Student: The target is the N-terminal domain-containing protein of a type I restriction-modification M subunit, from Micrococcales. Its sequence is MPSKPGANFIWSIANLLRGPYKPKEYGDVVLPMTILRRLDCVLAATKDAVLSEQKRSGDRTAKDLLDVKLRKAAKYSFYNTSPYTLPSLTGDSANIKANLLSYVDGFSDNVRDVFTRFGFEEQVQRLEEANALYLVVQESHRPSPTTREHGVRGRPPGDRRY

The starting antibody Fv is VH: QVQLVQSGAEVKKPGSSVKVSCKASGGSSSFSRSIYSWVRQAPGQGLEWMGGIFHFLDEENYAQKFQGRVTITADESTSTAYMELSSLRSEDTAVYYCARLTFTGAMDVWGQGTTVTVSS VL: DIQMTQSPSSVSTSVGDRVTITCRASQDISKALAWYQQKPGKAPKLLIYDASSLDSGVPSRFSGSGSGTDFTLTISTLQPEDFATYYCQQTRSEYLTFGGGTKVDIK

Modelled complex:
């Protein structure tokens, strides 16, 4: 019985923003966090294979060839080489900002471009200043036991022109 | 600034289906970054939320009352959302509205409404 | 589902009067509440979101208050164009629900 993560997840984030954010600003947080959660879930099954390939080849392989190997290990046109997953970020609250940005930096270039277009680093800084960053990250990985589904067709979820 | 224009009135027989369209135009916001919702209002009655579509997630959410009878879809290329209600009954006679949700959950833009009449 | 109870169901009133409409949620919804105005034959129009924030272009005679379970819409000095039906809506849950409506009629 898979849960329906979209609406519930979006409302969970929005309720944390109610007060410190204006309505026009919610999308700048909700959309990239939604994309981040979906990417983390989609990549979960192959994440260990990607990390193993990075460890095996990372320093000895030209960037373009490494990219091909990592895409093959991920079984998607995108991947993440950070040791973090979205759930693991809340284990170190003191460094949540740095660790989240490091996690985003671990994505392949095509995914990093999506977060750049959202101005995500600026939003993470603002969330930290509002004392909301930890709670937003915590809500972004609430477990859904059957939602590790991987229905994508080899392109990232944020591909629809934001 | 954003406008939602709905398809025209429909007269239907019990047991059939109706599909209402809602085309978004104007504004600077992408159709795919918005949430669209459907609300109906029977004659002389209040507002009743039916469900919505989170296009950027390819996800739909339905009120329990309509689960199994309603299908909400969207076509990004035409900036159009659709609501299809099946197994129509006379109690489904109503005006059907589409509305855009803000991320606060409020409905800040509404279509003009589509009257659906279900009669023998 | 979160049930929303509006009262009164109708009110007869005059231009210039102060009108107060209440809305009660079946559980704590914090400030996640919107108010709508609907005139006959027209789509609803958003007045207030987050319990107390006026939507763009809404006259300042409209105000909202409350948090938790009890909410109020106030029209400080009723104008002729304010005769309409008013609905509250909770936005706390992904399963949105409306109140039953309050019809504000000319006396």
């Amino acid at each position: 019985m898979p849960s329906k993560p979209g609406a519930n997840f979006i409302w969970s984030i929005a309720n944390l923003l109610r007060g410190p954010y204006k309505p026009k600003e919610y999308g700048d947080v909700v959309l990239p966090m939604t994309i981040l959660r979906r990417l983390d879930c989609v990549l979960a099954a192959t994440k260990d294979a990607v990390l193993s390939e990075q460890k095996r080849s990372g320093d000895r392989t030209a960037k373009d060839l490494l990219d091909v190997k990592l895409r093959k290990a991920a079984k998607y046109s995108f991947y993440n080489t950070s040791p973090y997953t979205l759930p693991s970020l809340t284990g170190d609250s003191a460094n949540i900002k740095a660790n989240l940005l490091s996690y985003v930096d671990g994505f392949s270039d095509n995914v990093r471009d999506v977060f750049t277009r959202f101005g995500f680093e600026e939003q993470v800084q603002r969330l930290e200043e509002a004392n909301a960053l930890y709670l937003v990250v915590q809500e972004s990985h609430r477990p859904s036991p059957t939602t590790r589904e991987h229905g994508v067709r080899g392109r990232p979820p944020g591909d629809r022109r934001y | 600034q954003v406008q939602l224009v709905q398809s025209g009135a429909e007269v239907k027989k019990p047991g059939s289906s109706v599909k209402v369209s809602c085309k978004a135009s104007g504004g600077s916001s992408s159709f795919s970054r918005s949430i669209y919702s459907w609300v109906r209002q029977a004659p002389g009655q209040g507002l009743e939320w039916m469900g919505g579509i989170f296009h950027f997630l390819d996800e739909e959410n339905y009120a329990q009352k309509f689960q199994g009878r309603v299908t909400i879809t969207a076509d990004e290329s035409t900036s159009t959302a659709y609501m299809e209600l099946s197994s129509l009954r006379s109690e489904d006679t109503a005006v059907y509205y589409c509305a855009r949700l803000t991320f606060t959950g409020a409905m800040d833009v509404w279509g003009q409404g589509t009257t659906v009449t279900v009669s023998s | 589902d979160i049930q929303m109870t509006q009262s009164p169901s109708s009110v007869s009133t005059s231009v210039g009067d102060r009108v107060t409409i209440t809305c009660r949620a079946s559980q704590d919804i914090s400030k996640a509440l919107a108010w709508y105005q609907q005139k006959p034959g027209k789509a609803p129009k958003l007045l207030i979101y987050d319990a107390s924030s006026l939507d763009s272009g809404v006259p300042s005679r409209f105000s909202g208050s409350g948090s938790g379970t009890d909410f109020t819409l106030t029209i400080s000095t009723l104008q002729p164009e304010d005769f309409a039906t008013y609905y509250c809506q909770q936005t706390r849950s992904e399963y949105l629900t409306f109140g039953g409506g309050t019809k504000v009629d000319i006396k």

Where is the site?

Tutor: It spans helical target residues, including I10, W11, Y26 and L31, and loop residues such as R18 and R161. Numbering runs sequentially along each chain. All structures and outcomes here are computed, not measured.

Student: Taking the best design so far as the template, how does heavy-chain E59W compare?

Tutor: Binding is likely comparable, so the template stays. The pose shifts and the salt bridge to target R38 disappears, suggesting it is dispensable here.

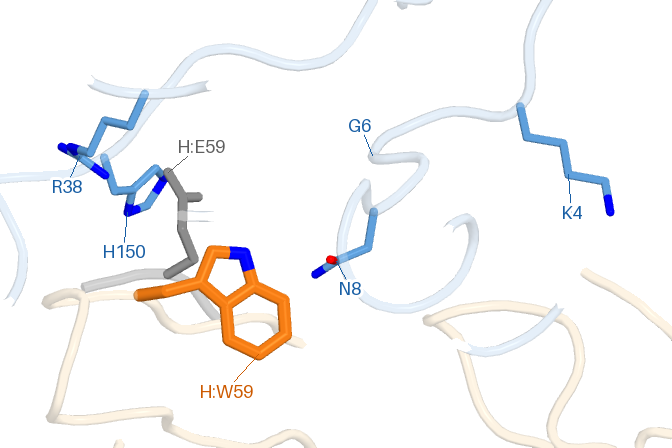
Heavy-chain E59W near target G6 and R38, with old side chain gray, new orange and target residues blue. In every panel, a dashed line is a polar contact in that particular model; the text counts only contacts that most of the models share.

Student: What does light-chain S93Y do to affinity?

Tutor: Predicted affinity falls. Serine grazed target W11, whereas tyrosine meets P145 in a shifted pose. Heavy-chain F54 loses target A7 and W11, but it did so with the previous replacement too, leaving the cause unclear.

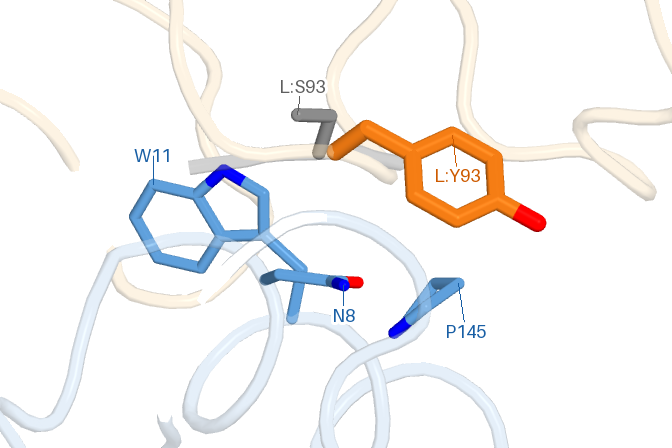
Light-chain S93Y near target W11 and P145, the old binder overlaid on the new pose.

Student: Any benefit from heavy-chain S32W+E60L+F103K with light-chain S93I?

Tutor: None: it is a large predicted liability, with no reliable pose. Heavy-chain F103 lay against target I10, Y26, G27, V30 and L31, a greasy patch that probably suits lysine poorly.

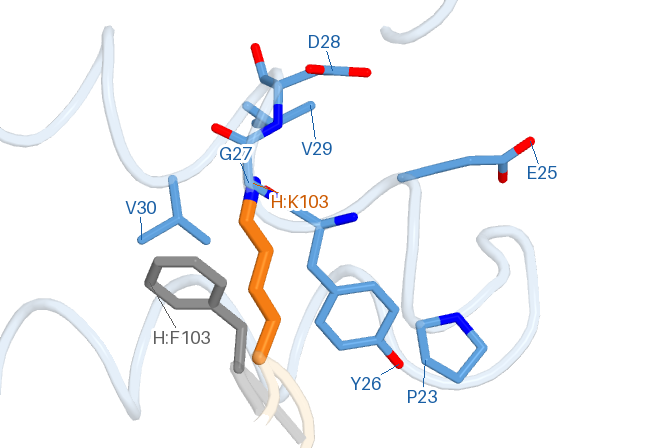
Heavy-chain F103K, overlaid on the earlier pose, near target Y26, G27 and V30.

Student: How does heavy-chain L57V fare?

Tutor: Binding is likely improved, making this the template. Valine keeps target G6 and I10, trades T34 for P5, and moves its backbone hydrogen bond from R38 to K4. The shorter side chain may permit a better seating, as heavy-chain E59 now reaches target G6 and A7.

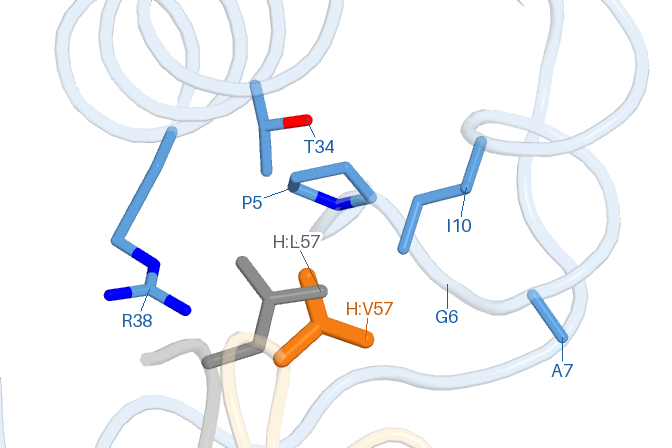
Heavy-chain L57V among target P5, G6, I10 and T34.

Student: What happens with heavy-chain L101P+G105A and light-chain S93G?

Tutor: Predicted affinity falls sharply. Both heavy-chain replacements touch target W11, but the pose shifts and light-chain 93 loses its backbone hydrogen bond to W11. Proline's rigidity and glycine's flexibility could each disturb these loops.

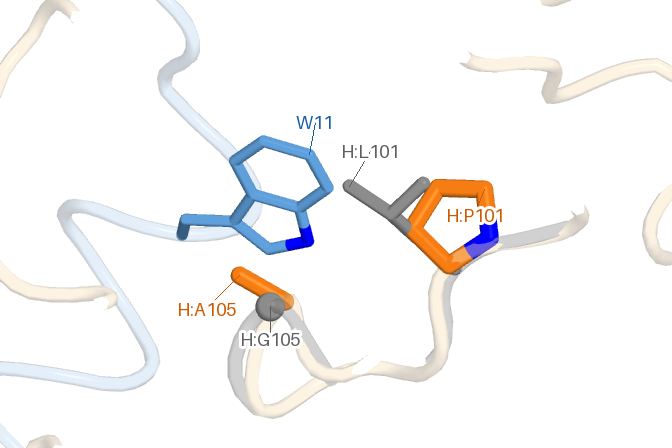
Heavy-chain L101P+G105A beside target W11, the old binder overlaid on the new pose.

Student: Does heavy-chain H55L+T102L with light-chain S53N help?

Tutor: Yes, there is a predicted benefit, and it becomes the template. Heavy-chain L55 gains a backbone hydrogen bond to target R161, which also forms a salt bridge with heavy-chain E76. Heavy-chain 102 loosens on target P23, and light-chain 53 still makes no lasting contact. Engaging R161 may explain the gain.

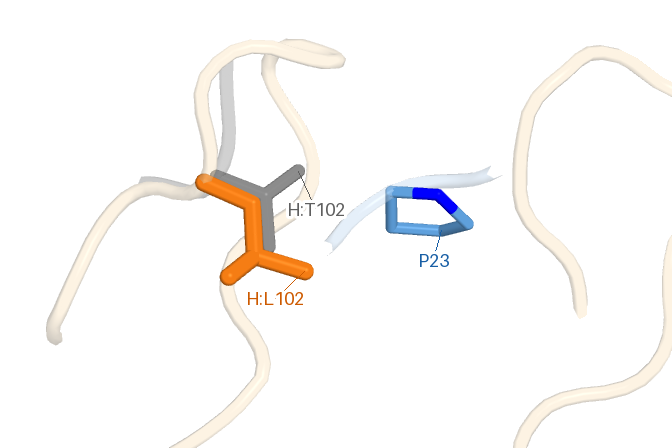
Heavy-chain T102L beside target P23.

Student: And heavy-chain F56M+E59Q+L101I with light-chain S93G?

Tutor: Binding is likely much impaired. Heavy-chain 56 leaves target L31, T34 and I35 for G158 and R160, while glutamine loses the bonds to target A7 and R148. Isoleucine keeps target W11, but glycine loses its hydrogen bond there. Several losses could contribute.

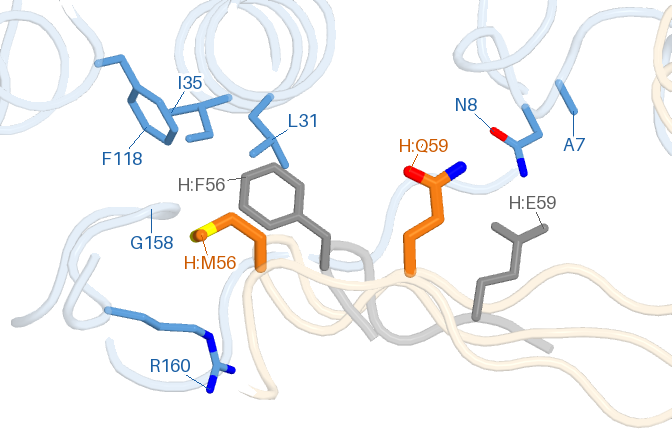
Heavy-chain F56M+E59Q near target A7, L31 and R160.

Student: What about heavy-chain F54E+F103I with light-chain R92D+L96Q?

Tutor: Expected affinity drops steeply. Glutamate swaps packing on target A7 and W11 for hydrogen bonds, and isoleucine misses target I10 and L31. Aspartate gains a salt bridge to target K4, and glutamine touches W11. The added polar bonds apparently cannot replace aromatic packing.

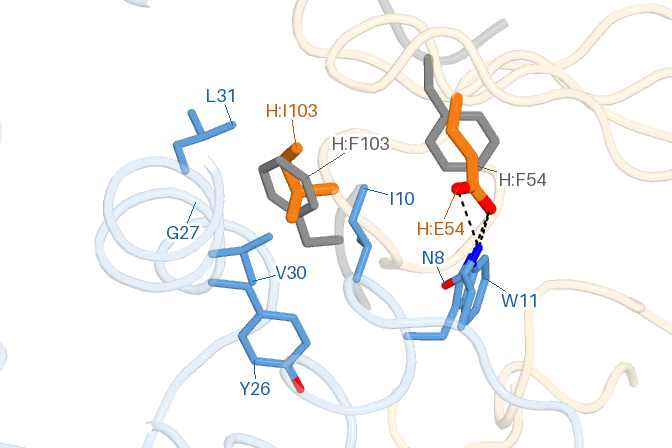
Heavy-chain F54E+F103I near target I10, W11 and L31.

Student: Anything gained from heavy-chain R33D+F56L with light-chain D50R+R92H?

Tutor: No, it is predicted to be far worse, and no dependable pose emerges. Light-chain D50 paired with target R18, so arginine there could be repelled. Heavy-chain R33 and F56, which both lay against target Y162, also change, so blame is uncertain.

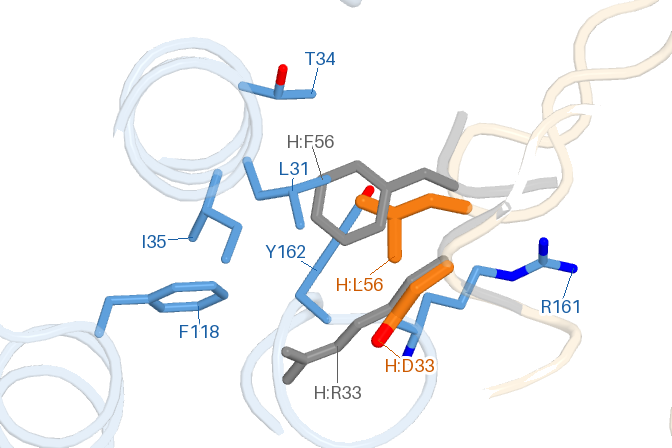
Heavy-chain R33D+F56L, overlaid on the earlier pose, near target L31, F118 and Y162.

Student: How does heavy-chain F56L+L102P compare?

Tutor: Binding is likely far weaker. Leucine keeps target L31 and T34 and adds I10, but loses I35, R161 and Y162. Proline makes no stable contact and may distort its loop, since neighbouring heavy-chain F103 loses target L31 as the pose shifts.

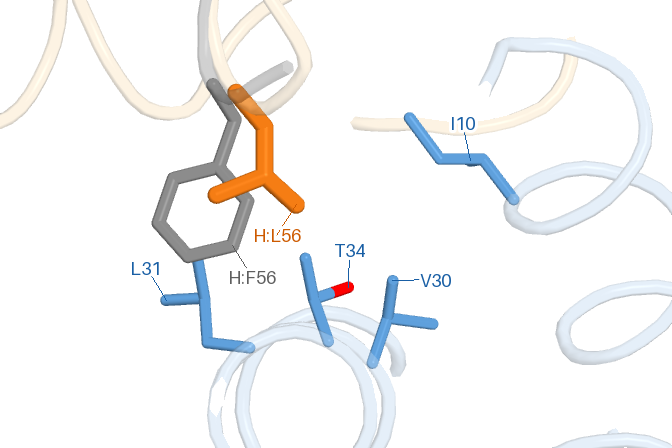
Heavy-chain F56L near target I10, L31 and T34, the old binder overlaid on the new pose.

Student: And affinity with heavy-chain F56D and light-chain R92K?

Tutor: It falls in the prediction. Lysine preserves arginine's contacts with target N15. Aspartate gains a salt bridge to target R160 but loses T34 and I35, making lost hydrophobic packing the likelier cause.

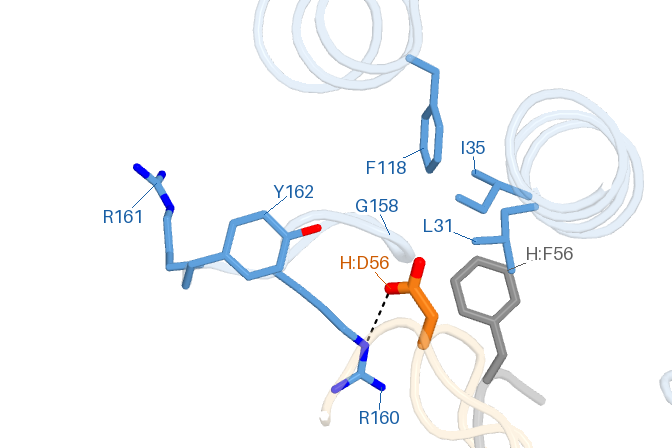
Heavy-chain F56D near target L31, I35 and R160.

Student: Is light-chain A32L any help?

Tutor: No, it carries a large predicted cost. Leucine, like alanine, rests against target R18, but hydrogen bonds vanish from light-chain T91 to target R18 and from light-chain D50 to target Y26. The extra bulk probably crowds this polar corner.

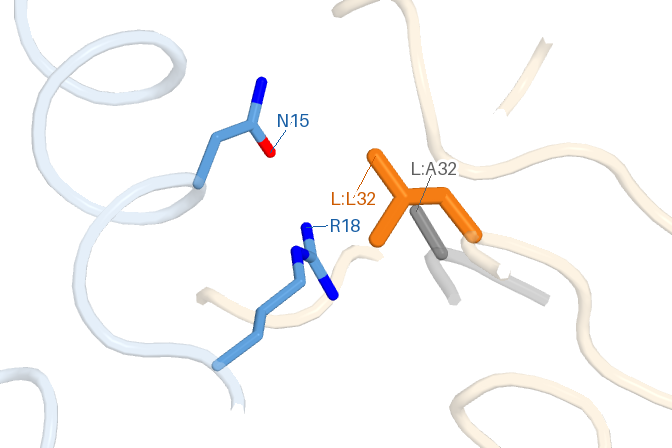
Light-chain A32L beside target N15 and R18.

Student: How does heavy-chain E60A+T104S fare?

Tutor: Binding is likely improved, and this becomes the template. Serine keeps threonine's contacts with target R18, P23 and Y26, while alanine brushes target E149. Removing a negative charge near that glutamate may help, as may heavy-chain F54 reaching target I10, but neither replacement is isolated.

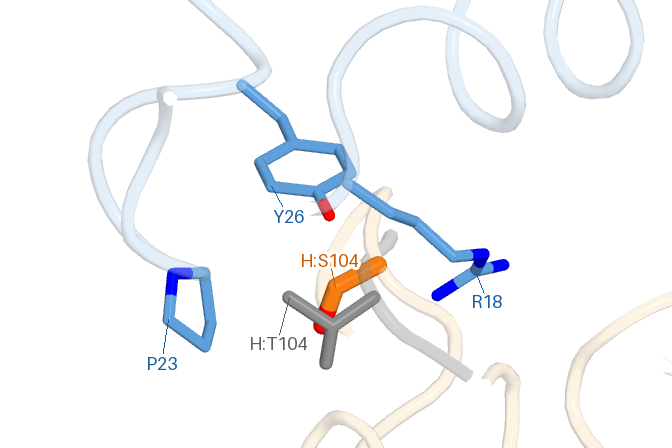
Heavy-chain T104S near target R18, P23 and Y26.

Student: What follows from heavy-chain A106I with light-chain K31N+T91S+S93N?

Tutor: Predicted affinity rises, so this is now the template. Heavy-chain I106 newly meets target P23, and light-chain N31 meets target R18, which lysine's positive charge may have discouraged. Light-chain 91 and 93 keep their backbone hydrogen bonds to target W11, although 91 loses those to R18. The credit belongs to the set.

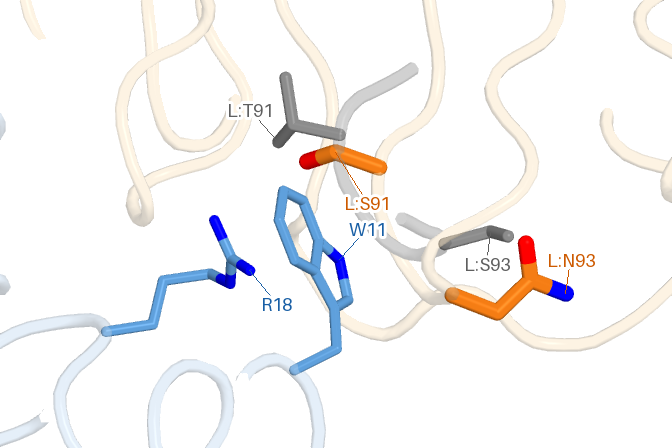
Light-chain T91S+S93N beside target W11 and R18.

Student: Any benefit from heavy-chain F56D with light-chain R92Y?

Tutor: None, and the predicted penalty is large. Tyrosine keeps the backbone hydrogen bond to target N15. Aspartate again loses target T34 and I35, and heavy-chain V57 slips off target G6 and I10, suggesting the loop depends on that ring.

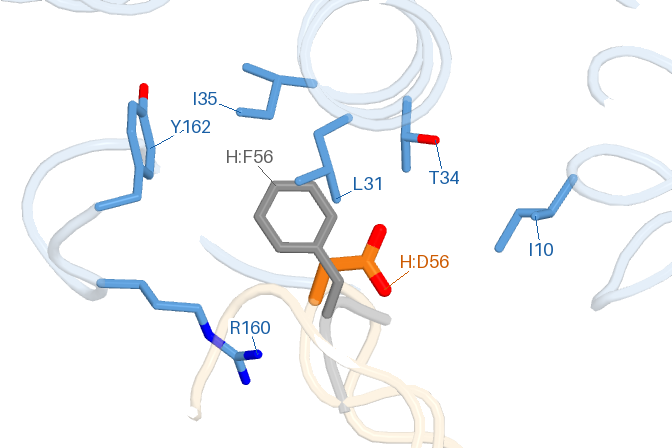
Heavy-chain F56D near target L31, T34 and I35.

Student: How about heavy-chain V57N+F103Y with light-chain N31G+Y95W?

Tutor: Binding is likely impaired. Heavy-chain Y103 keeps phenylalanine's partners, but asparagine loses target K4, G6 and I10, glycine loosens on target R18, and tryptophan loses the hydrogen bond to target R148. Those surrounding losses may be responsible.

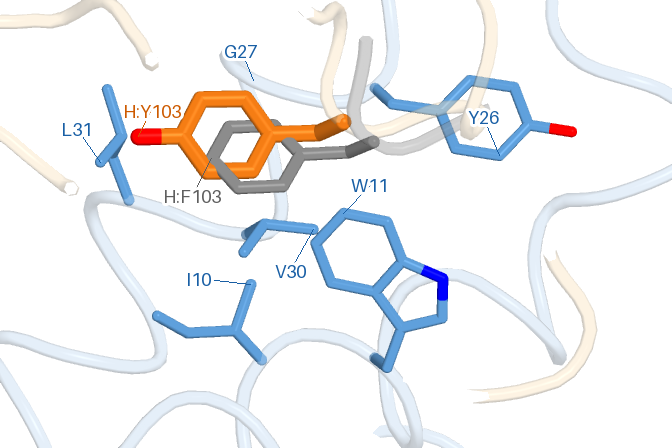
Heavy-chain F103Y among target I10, Y26, V30 and L31.

Student: What does heavy-chain V57R+F103S do?

Tutor: Computed affinity falls heavily. Arginine keeps target I10 and reaches P5 and T34, but loses K4 and G6. Serine retains only target Y26 and V30, probably leaving the hydrophobic patch underfilled.

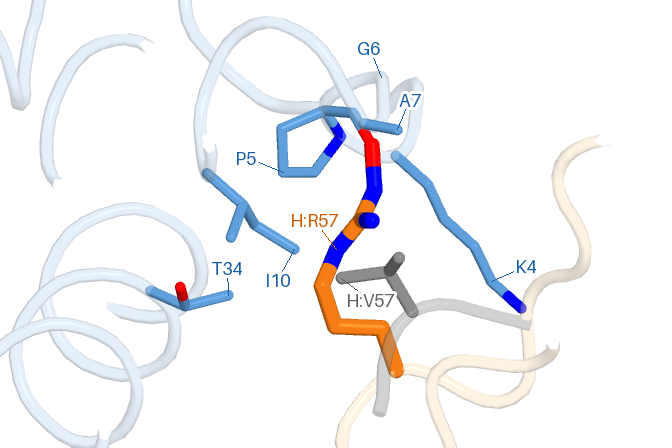
Heavy-chain V57R near target P5, I10 and T34.

Student: Which design is best overall?

Tutor: The one carrying heavy-chain H55L+L57V+E60A+T102L+T104S+A106I and light-chain K31N+S53N+T91S+S93N. It has a confident modelled interface and is predicted to bind far better than the start: VH: QVQLVQSGAEVKKPGSSVKVSCKASGGSSSFSRSIYSWVRQAPGQGLEWMGGIFLFVDEANYAQKFQGRVTITADESTSTAYMELSSLRSEDTAVYYCARLLFSGIMDVWGQGTTVTVSS VL: DIQMTQSPSSVSTSVGDRVTITCRASQDISNALAWYQQKPGKAPKLLIYDASNLDSGVPSRFSGSGSGTDFTLTISTLQPEDFATYYCQQSRNEYLTFGGGTKVDIK

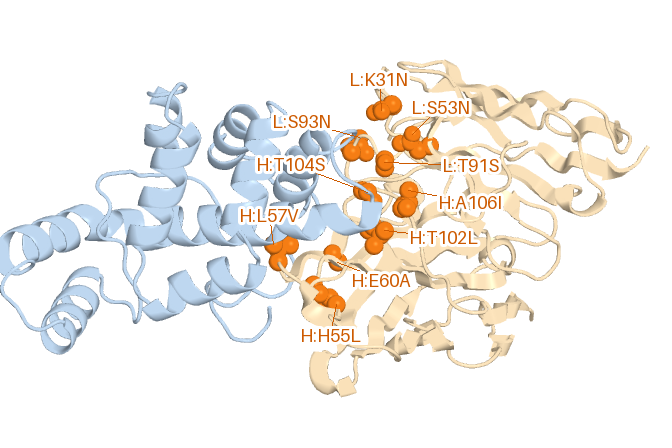
The final complex, target pale blue and binder pale orange, with side chains changed from the start as orange spheres.

Student: So what does this target want?

Tutor: The predictions favor phenylalanines at heavy-chain 54, 56 and 103, covering target I10, W11, Y26, V30, L31 and I35. Every design replacing one fares worse, though always alongside other replacements. They also favor compact valine at heavy-chain 57, leucine at heavy-chain 101 against target W11, and backbone hydrogen bonds from light-chain 91 to 93 to target W11 and N15. Around target R18, they favor small light-chain A32 and acidic light-chain D50.

They disfavor bulk at light-chain 32 and tyrosine at light-chain 93. Less certainly, they argue against glycine at light-chain 93, proline at heavy-chain 101 or 102, and trading aromatic packing for salt bridges.